User: How does this 90-residue minibinder sit on its target, a bacterial DUF2267 domain-containing protein?

Target: MPKEDVFASTVQKTNLLLKDIENELGWVDSKNKVYSLLRAVVQTLRDRLTVDEASDFGAQLPMLLRGIFYEGWRPSRVPIKFDRAEFIGEVERRFPSDPELPTEKMIHAVLAALGRYVTKGEMDDVKNMLPKDFRILFPE

Starting design: GLSKEFIDEVMEELKKMAKIFKEFAKQMFGDDAEKDLRRFINAMMMYLMNDKGAKIEQIDAIIDWIEELIEEGVSAEELIDEVEEALKQV

Backbone model:
Amino acid sequence: MPKEDVFASTVQKTNLLLKDIENELGWVDSKNKVYSLLRAVVQTLRDRLTVDEASDFGAQLPMLLRGIFYEGWRPSRVPIKFDRAEFIGEVERRFPSDPELPTEKMIHAVLAALGRYVTKGEMDDVKNMLPKDFRILFPE
Amino acid sequence: GLSKEFIDEVMEELKKMAKIFKEFAKQMFGDDAEKDLRRFINAMMMYLMNDKGAKIEQIDAIIDWIEELIEEGVSAEELIDEVEEALKQV
């Protein structure tokens, strides 16, 4: 396929992902806010994963989202072994929480939307790497 | 070190990806997209090096180089030129 078609597809996929998250959270005209939330969640997850698992997960993402995923990554410094509360706190550090919307719900919405790009097998691999109490953050 | 073919492939893909991101970021962030574009360039260089089999210490060294240039305030266009030079050094 022409390279131009591949690049147009990645913009379309990224915009659809942002819209799905926006709709799930009930946000209106909030594309920048959704982008900031998406970045906070995927970068915190990336840092919690080993180099190999982050690489496997990132390989399934559309190109633009892959850039967001890898921005600021330090392979020599991962995994950062957050427990669940520390993970949520790190997302909140990167994305200040909404007073009426729990951070856990925002994380869940992002991870559920990502499930359209990441195979069930890869999502299960990520869940199995994490302590059991993280699973509430992921879609079933 | 990294072969000429490796460097040429990284640079060709990086420039195409940067162009696409620039248009996306302009729509998303308006005229203040330069900062996000520089961060994207660094992220995609890292991805491309990893995807093409560079060693972690080579990737880490390039990250340090490029982050320093970003702190110095070089333009995204200048950063792309400096990425090519940095790749020749590792």
């Amino acid at each position: 396929m022409p390279k131009e078609d591949v690049f147009a597809s990645t913009v379309q996929k990224t915009n659809l992902l942002l819209k799905d998250i926006e709709n799930e959270l009930g946000w209106v005209d909030s594309k920048n806010k959704v982008y900031s939330l998406l970045r906070a969640v995927v970068q915190t997850l990336r840092d919690r994963l080993t180099v190999d698992e982050a690489s496997d997960f990132g390989a399934q993402l559309p190109m633009l989202l892959r850039g967001i995923f890898y921005e600021g990554w330090r392979p020599s410094r991962v995994p950062i072994k957050f427990d669940r509360a520390e993970f949520i706190g790190e997302v909140e550090r990167r994305f200040p929480s909404d007073p009426e919307l729990p951070t856990e719900k925002m994380i869940h919405a992002v991870l559920a939307a990502l499930g359209r790009y990441v195979t069930k097998g890869e999502m299960d691999d990520v869940k199995n790497m994490l302590p059991k109490d993280f699973r509430i953050l992921f879609p079933e | 070190g990294l072969s000429k073919e490796f460097i040429d492939e990284v640079m060709e893909e990086l420039k195409k990806m940067a162009k696409i991101f620039k248009e996306f970021a302009k729509q998303m962030f308006g005229d203040d997209a330069e900062k996000d574009l520089r961060r994207f360039i660094n992220a995609m260089m890292m991805y491309l090096m990893n995807d093409k089999g560079a060693k972690i210490e080579q990737i880490d060294a390039i990250i340090d180089w490029i982050e320093e240039l970003i702190e110095e305030g070089v333009s995204a266009e200048e950063l792309i030129d400096e990425v090519e030079e940095a790749l020749k050094q590792v």

Advisor: Structures and binding effects alike are computed here, not measured. Binder helix 1 lays hydrophobic side chains across target Phe7, Tyr35, Met63 and Leu64. Helix 2 crosses the target's surface around Arg66, Gly67, Tyr70 and Glu71. Helix 3 meets target Arg74, Pro75 and Ser76 with a mixture of acidic and nonpolar residues. Each mutant is compared with the reference, the best design so far, beginning with this one.

User: What does K16G do in helix 1?

Advisor: The modelled interaction stays about the same. Binder Lys16 rests against target Phe7 and Lys3, close to the latter's positive charge, while glycine makes no lasting contact. Lost packing and relieved repulsion may cancel, or neither may matter much. The edit is not kept.

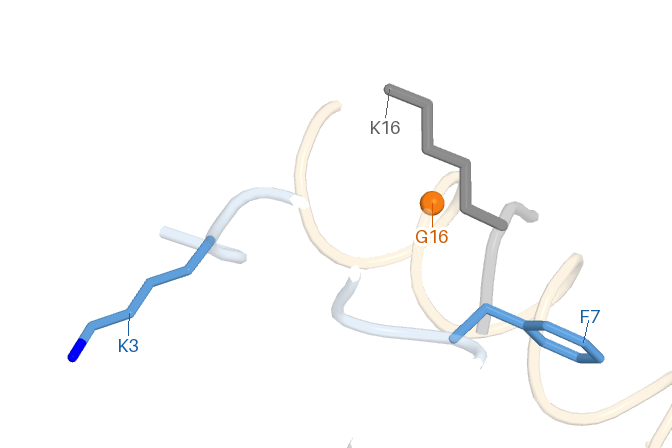
K16G beside target Lys3 and Phe7, with the old side chain gray, the new residue orange and the target's residues blue. Only one of the repeated predictions is pictured each time, with dashes for its possible hydrogen bonds; some don't hold up in repeat predictions, and the text doesn't count them.

User: And A43L, in helix 2?

Advisor: This mutant underperforms in silico by a wide margin. Binder Ala43 fits against target Gly67, Tyr70 and Glu71, and with leucine there is no reliable prediction of how the chains meet. The helix probably lies too close to the target here to accommodate a larger side chain. Alanine stays.

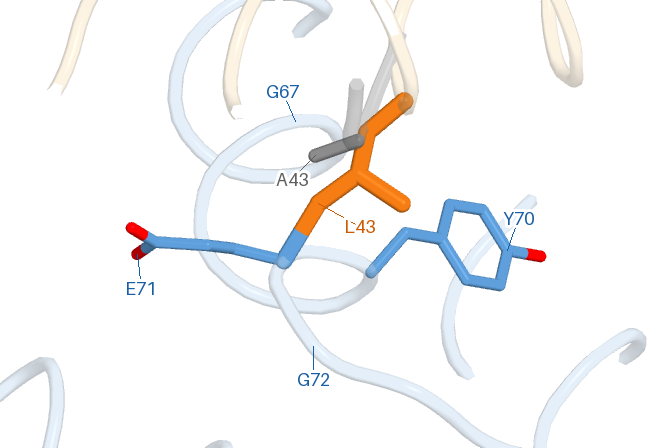
A43L with target Gly67, Tyr70, Glu71 and Gly72.

User: What about A43I?

Advisor: The modelled interaction gets much weaker, and the edit is dropped. Again the binder cannot be placed with confidence. Isoleucine branches nearer the backbone than leucine but is the same size, which suggests that bulk is the shared problem.

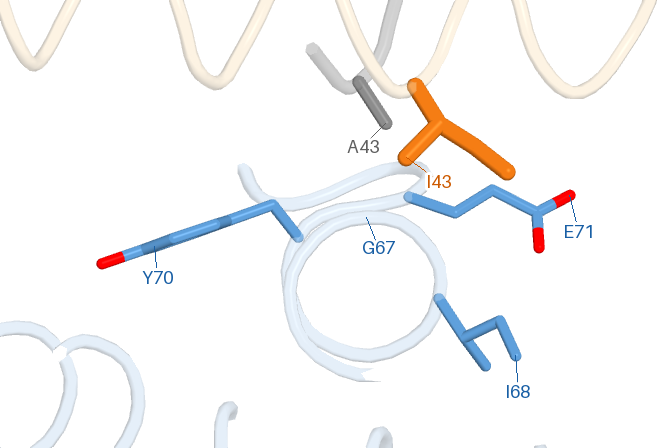
A43I with target Gly67, Ile68, Tyr70 and Glu71.

User: How does I56Q fare in helix 3?

Advisor: It underperforms in silico, so the reference holds. Binder Ile56 sits against target Pro75, whereas glutamine only grazes Pro75 and Ser76. Among other shifts, binder Asp60 loses its hydrogen bond to target Ser76. Proline's nonpolar ring is plausibly better covered by a hydrophobic side chain than by an amide.

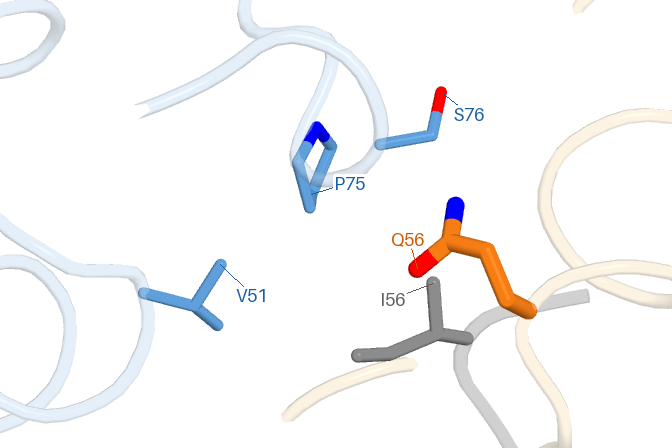
I56Q near target Val51, Pro75 and Ser76.

User: What happens with A43L/M44Y in helix 2?

Advisor: The pair falls far behind the reference in silico and is discarded. Both original residues touch target Gly67, while the mutant has no dependable bound arrangement. A43L alone has a similar effect, so tyrosine evidently does not rescue it, though its own effect is unknown.

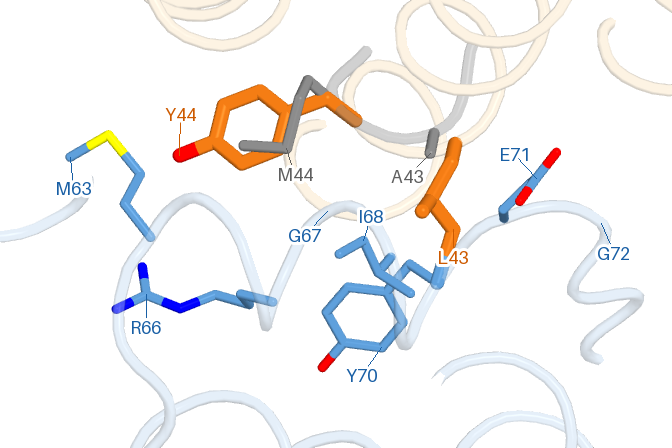
A43L/M44Y with target residues including Met63, Arg66, Gly67, Tyr70 and Glu71.

User: And M45V, one position along?

Advisor: It comes out roughly level in silico and is not adopted. Neither methionine nor valine engages the target steadily here, which may explain the tolerance. Binder Lys16 stops touching target Lys3, with no evident cost.

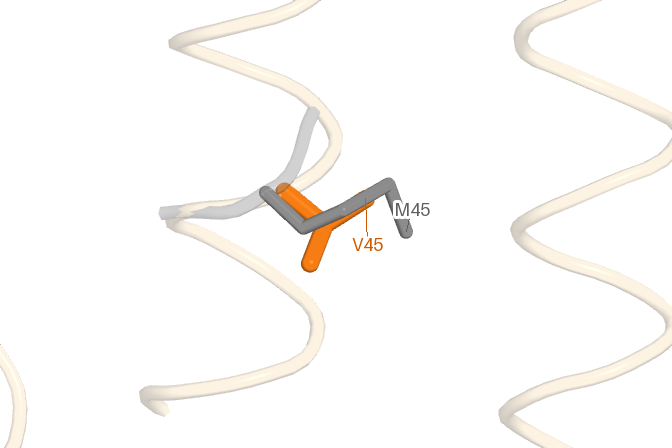
M45V, with no target residue near enough to be drawn.

User: What does N50Q/E67D give, across helices 2 and 3?

Advisor: A weaker modelled interaction, so neither edit is kept. Binder Gln50 retains the hydrogen bond to target Ser55 and also touches Trp73. Binder Asp67, though shorter than glutamate, still forms a salt bridge with target Arg74. These contacts do not explain the decline.

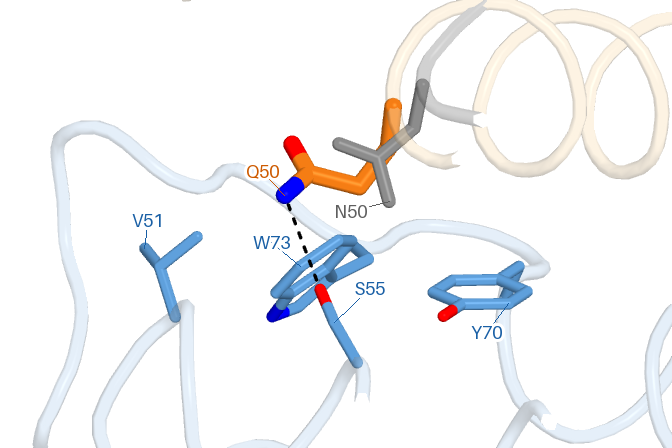
N50Q among target Val51, Ser55, Tyr70 and Trp73.

User: How about K16I/D64L, in helices 1 and 3?

Advisor: The mutant underperforms in silico and is set aside. Binder Ile16 only brushes target Lys3. Binder Leu64 touches target Arg74 but cannot replace aspartate's salt bridge, and binder Ile63 loses contact with that arginine. Since position 16 tolerates glycine, the missing bridge is the likelier cause, although the edits are not separated.

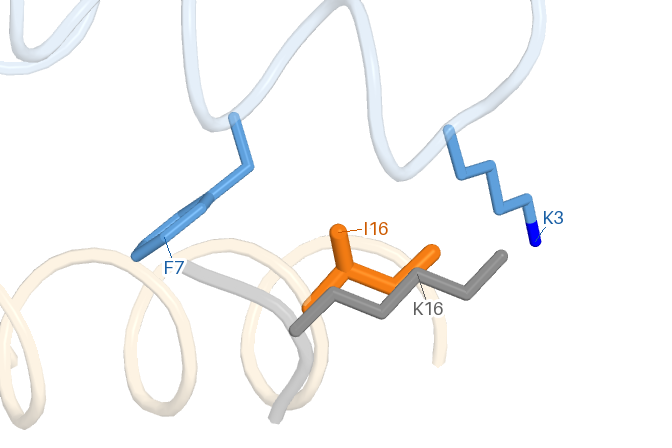
K16I beside target Lys3 and Phe7.

User: What comes of F40R/Y47F in helix 2?

Advisor: The modelled interaction gets weaker, leaving the reference unchanged. Binder Phe40 covers target Leu64 and Gly67. Arginine gains hydrogen bonds to target Tyr35 and the Gly67 backbone, plus a salt bridge with Glu71, but it leaves Leu64 and approaches the target's positive Arg39. Binder Phe47 keeps its ring against target Arg66 and Tyr70 but loses the hydrogen bond to Arg66. The new polar contacts apparently do not repay these costs, and either edit could be responsible.

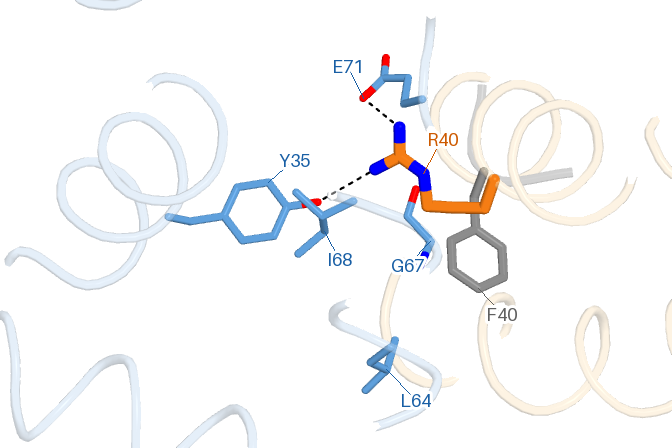
F40R with target Tyr35, Leu64, Gly67, Ile68 and Glu71.

User: And M28G in helix 1?

Advisor: In silico it underperforms, so methionine stays. Binder Met28 lies along target Lys31, Asn32 and Tyr35. Glycine preserves only the backbone hydrogen bond to Asn32. The lost side-chain packing probably matters, and glycine's flexibility may also loosen the helix.

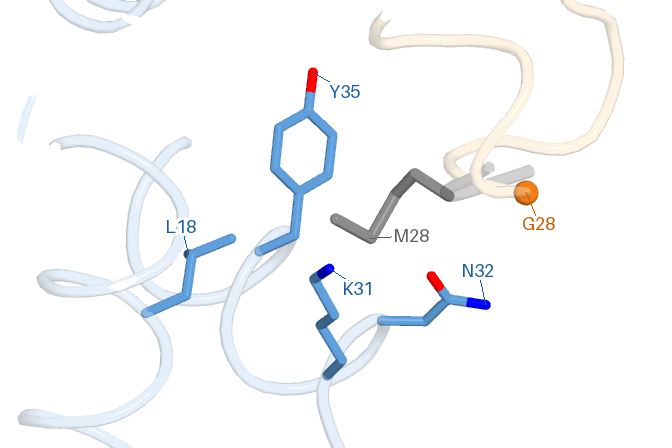
M28G near target Leu18, Lys31, Asn32 and Tyr35.

User: What does D36E/M45L do in helix 2?

Advisor: It outperforms the reference in silico, and both edits carry forward. Binder Asp36 has no steady partner on the target, but the longer glutamate forms a salt bridge with target Arg39, despite nearing the negative Glu71. Binder Ile59 also gains contact with target Pro75, while binder Lys16 parts from target Lys3. Position 45 remains out of contact, so the new bridge is a plausible explanation, but no mutant isolates it.

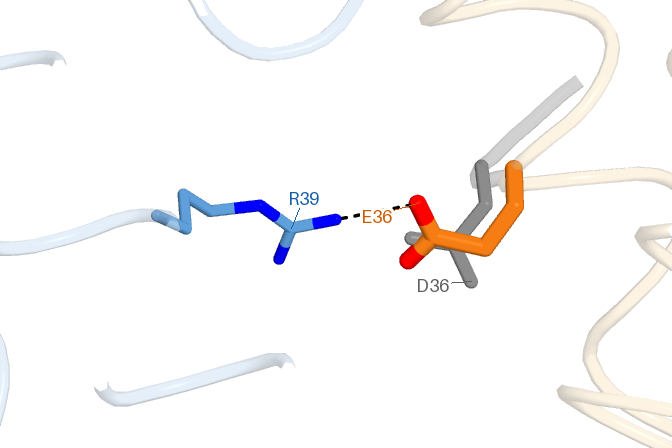
D36E beside target Arg39.

User: How does M17Q/F21L, in helix 1, compare?

Advisor: Against the new reference, the modelled interaction is weaker, and the pair is dropped. Binder Met17 touches target Phe7 and Met63, whereas glutamine keeps only Met63. Binder position 21 switches from target Leu64 to Met63 when leucine replaces its ring. Together, a more polar residue and a smaller one probably cover this hydrophobic patch less well.

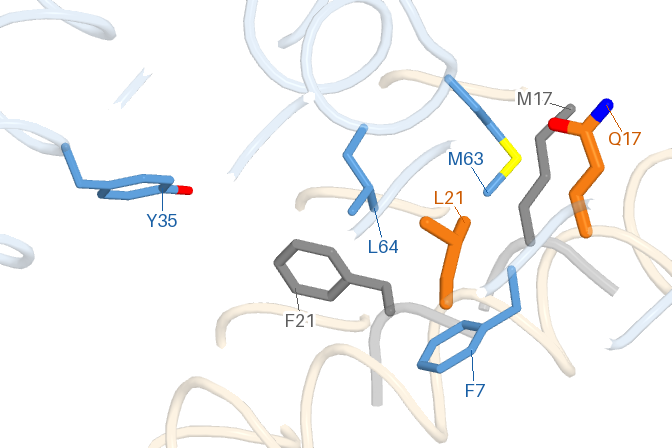
M17Q/F21L with target Phe7, Tyr35, Met63 and Leu64.

User: What about I63Q in helix 3?

Advisor: The modelled interaction gets much stronger, making this the reference. Binder Ile63 simply leans on target Arg74. Glutamine keeps that contact, adds Gly72 and hydrogen bonds to the backbone of Trp73. Nearby, binder Asn42 now touches target Glu71 and bonds to the Gly72 backbone, although binder Met17 loses target Phe7. Loops often leave backbone groups available for hydrogen bonding, which likely explains why an amide suits this site.

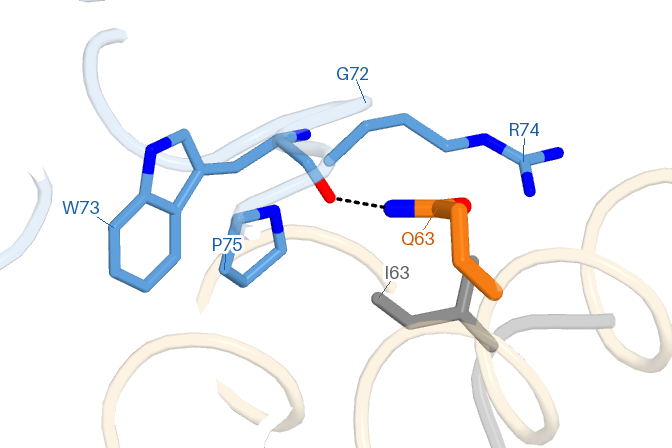
I63Q with target Gly72, Trp73, Arg74 and Pro75.

User: And K16D/Y47V, in helices 1 and 2?

Advisor: This pair underperforms in silico and is not retained. Binder Val47 still touches target Arg66, but lacks tyrosine's hydrogen bond to it and the contact with Tyr70. Binder Asp16 sits near the similarly charged target Glu4. Elsewhere, binder Glu13 gains a salt bridge with target Lys3, while some packing against target Met63 and Leu64 disappears. The smaller side chain at 47 and the repulsion at 16 could both contribute.

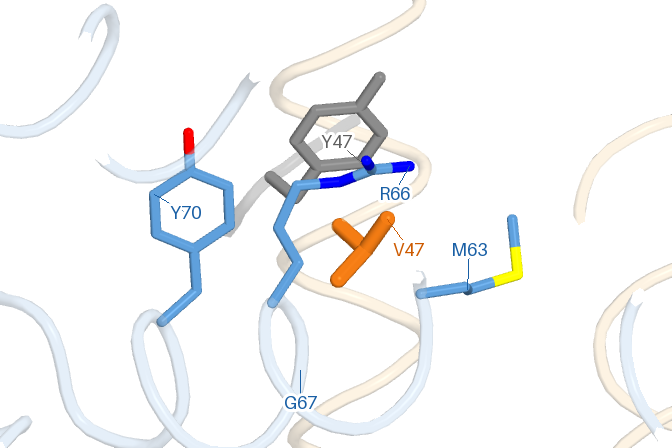
Y47V near target Met63, Arg66, Gly67 and Tyr70.

User: What is the result for A43G/W65K, in helices 2 and 3?

Advisor: It outperforms in silico, and both edits join the reference. Binder Gly43 only skims target Arg66, Gly67, Tyr70 and Glu71. Target Met63 gains contact with binder Met44 and Tyr47 while losing binder Ile20 and Phe40, and binder Met17 regains target Phe7. Removing alanine's methyl group may let helix 2 settle differently, consistent with the poor showing of bulky residues there. Neither tryptophan nor lysine at 65 holds a target contact, but an indirect contribution remains possible.

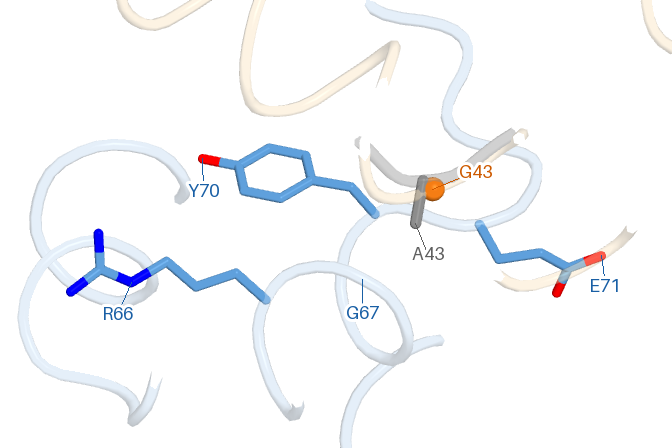
A43G with target Arg66, Gly67, Tyr70 and Glu71.

User: How does M17W/Y47E fare, in helices 1 and 2?

Advisor: The modelled interaction is essentially unchanged, so the reference stands. Binder Trp17 keeps target Phe7 and Met63 and adds Thr10. Binder Glu47 still lies against target Arg66 and Tyr70, trading the hydrogen bond to Arg66 for a salt bridge and losing Met63. Both may be adequate substitutes, or a gain at one may hide a loss at the other.

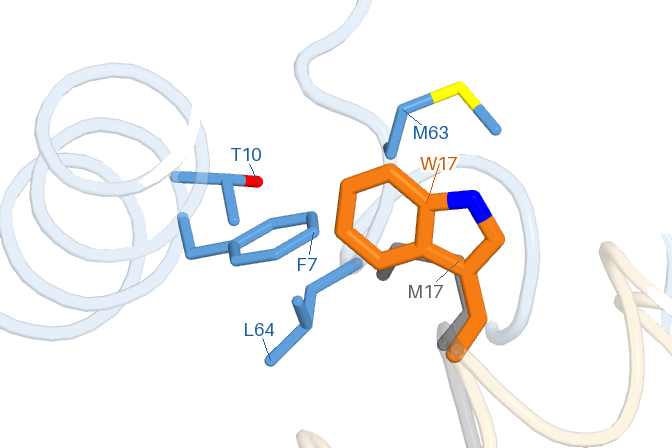
M17W among target Phe7, Thr10, Met63 and Leu64.

User: And I20H in helix 1?

Advisor: It roughly matches the reference in silico and is not carried forward. Histidine rests against target Phe7 as isoleucine does, so its ring seems to offer comparable packing despite being more polar.

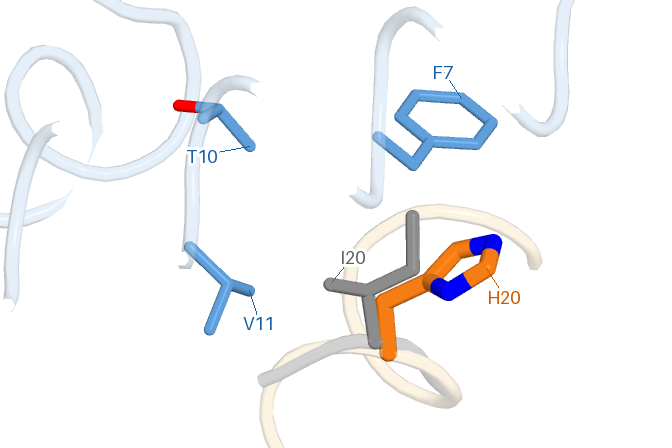
I20H near target Phe7, Thr10 and Val11.

User: Which design ranks highest overall?

Advisor: The one carrying D36E/A43G/M45L/I63Q/W65K. It far outperforms the starting design in silico, and its interface is predicted with confidence.

Its sequence: GLSKEFIDEVMEELKKMAKIFKEFAKQMFGDDAEKELRRFINGMLMYLMNDKGAKIEQIDAIQDKIEELIEEGVSAEELIDEVEEALKQV

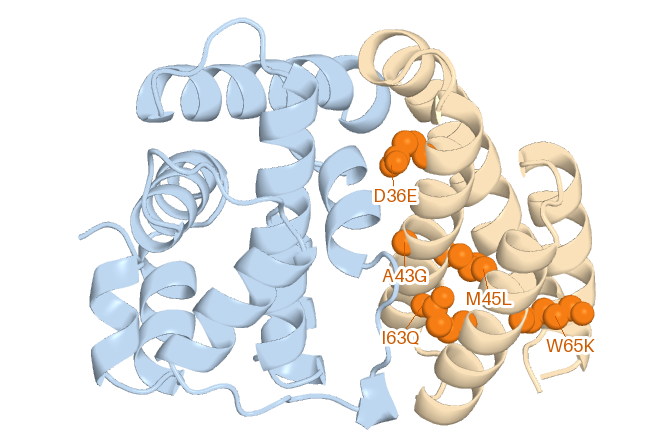
The whole final complex, with the target pale blue, the binder pale orange and side chains that differ from the start as orange spheres.

User: What does this target want from a binder?

Advisor: The predictions favor hydrophobic coverage of target Phe7, Tyr35, Met63 and Leu64 and their neighbors, supplied by binder Met17, Phe21, Phe24, Met28, Phe29, Phe40 and Met44. They also favor a nonpolar residue such as binder Ile56 against target Pro75.

Along the target's loop, the clearest preference is for binder Gln63, whose amide can bond to the backbone. The best design also has acidic residues at 64 and 67 facing target Arg74, and a glutamate at 36 long enough to reach target Arg39. Binder position 47 appears to suit a side chain that both packs against target Arg66 and bonds to it. The evidence for those acids and for 47 comes from paired edits, so it is less certain.

Binder position 43 is best kept tiny, as alanine or glycine, while 16, 20 and 45 tolerate some variation. The predictions argue most strongly against bulk opposite target Gly67 at position 43, and also against stripping away hydrophobic packing or replacing it with polar groups simply because they add hydrogen bonds.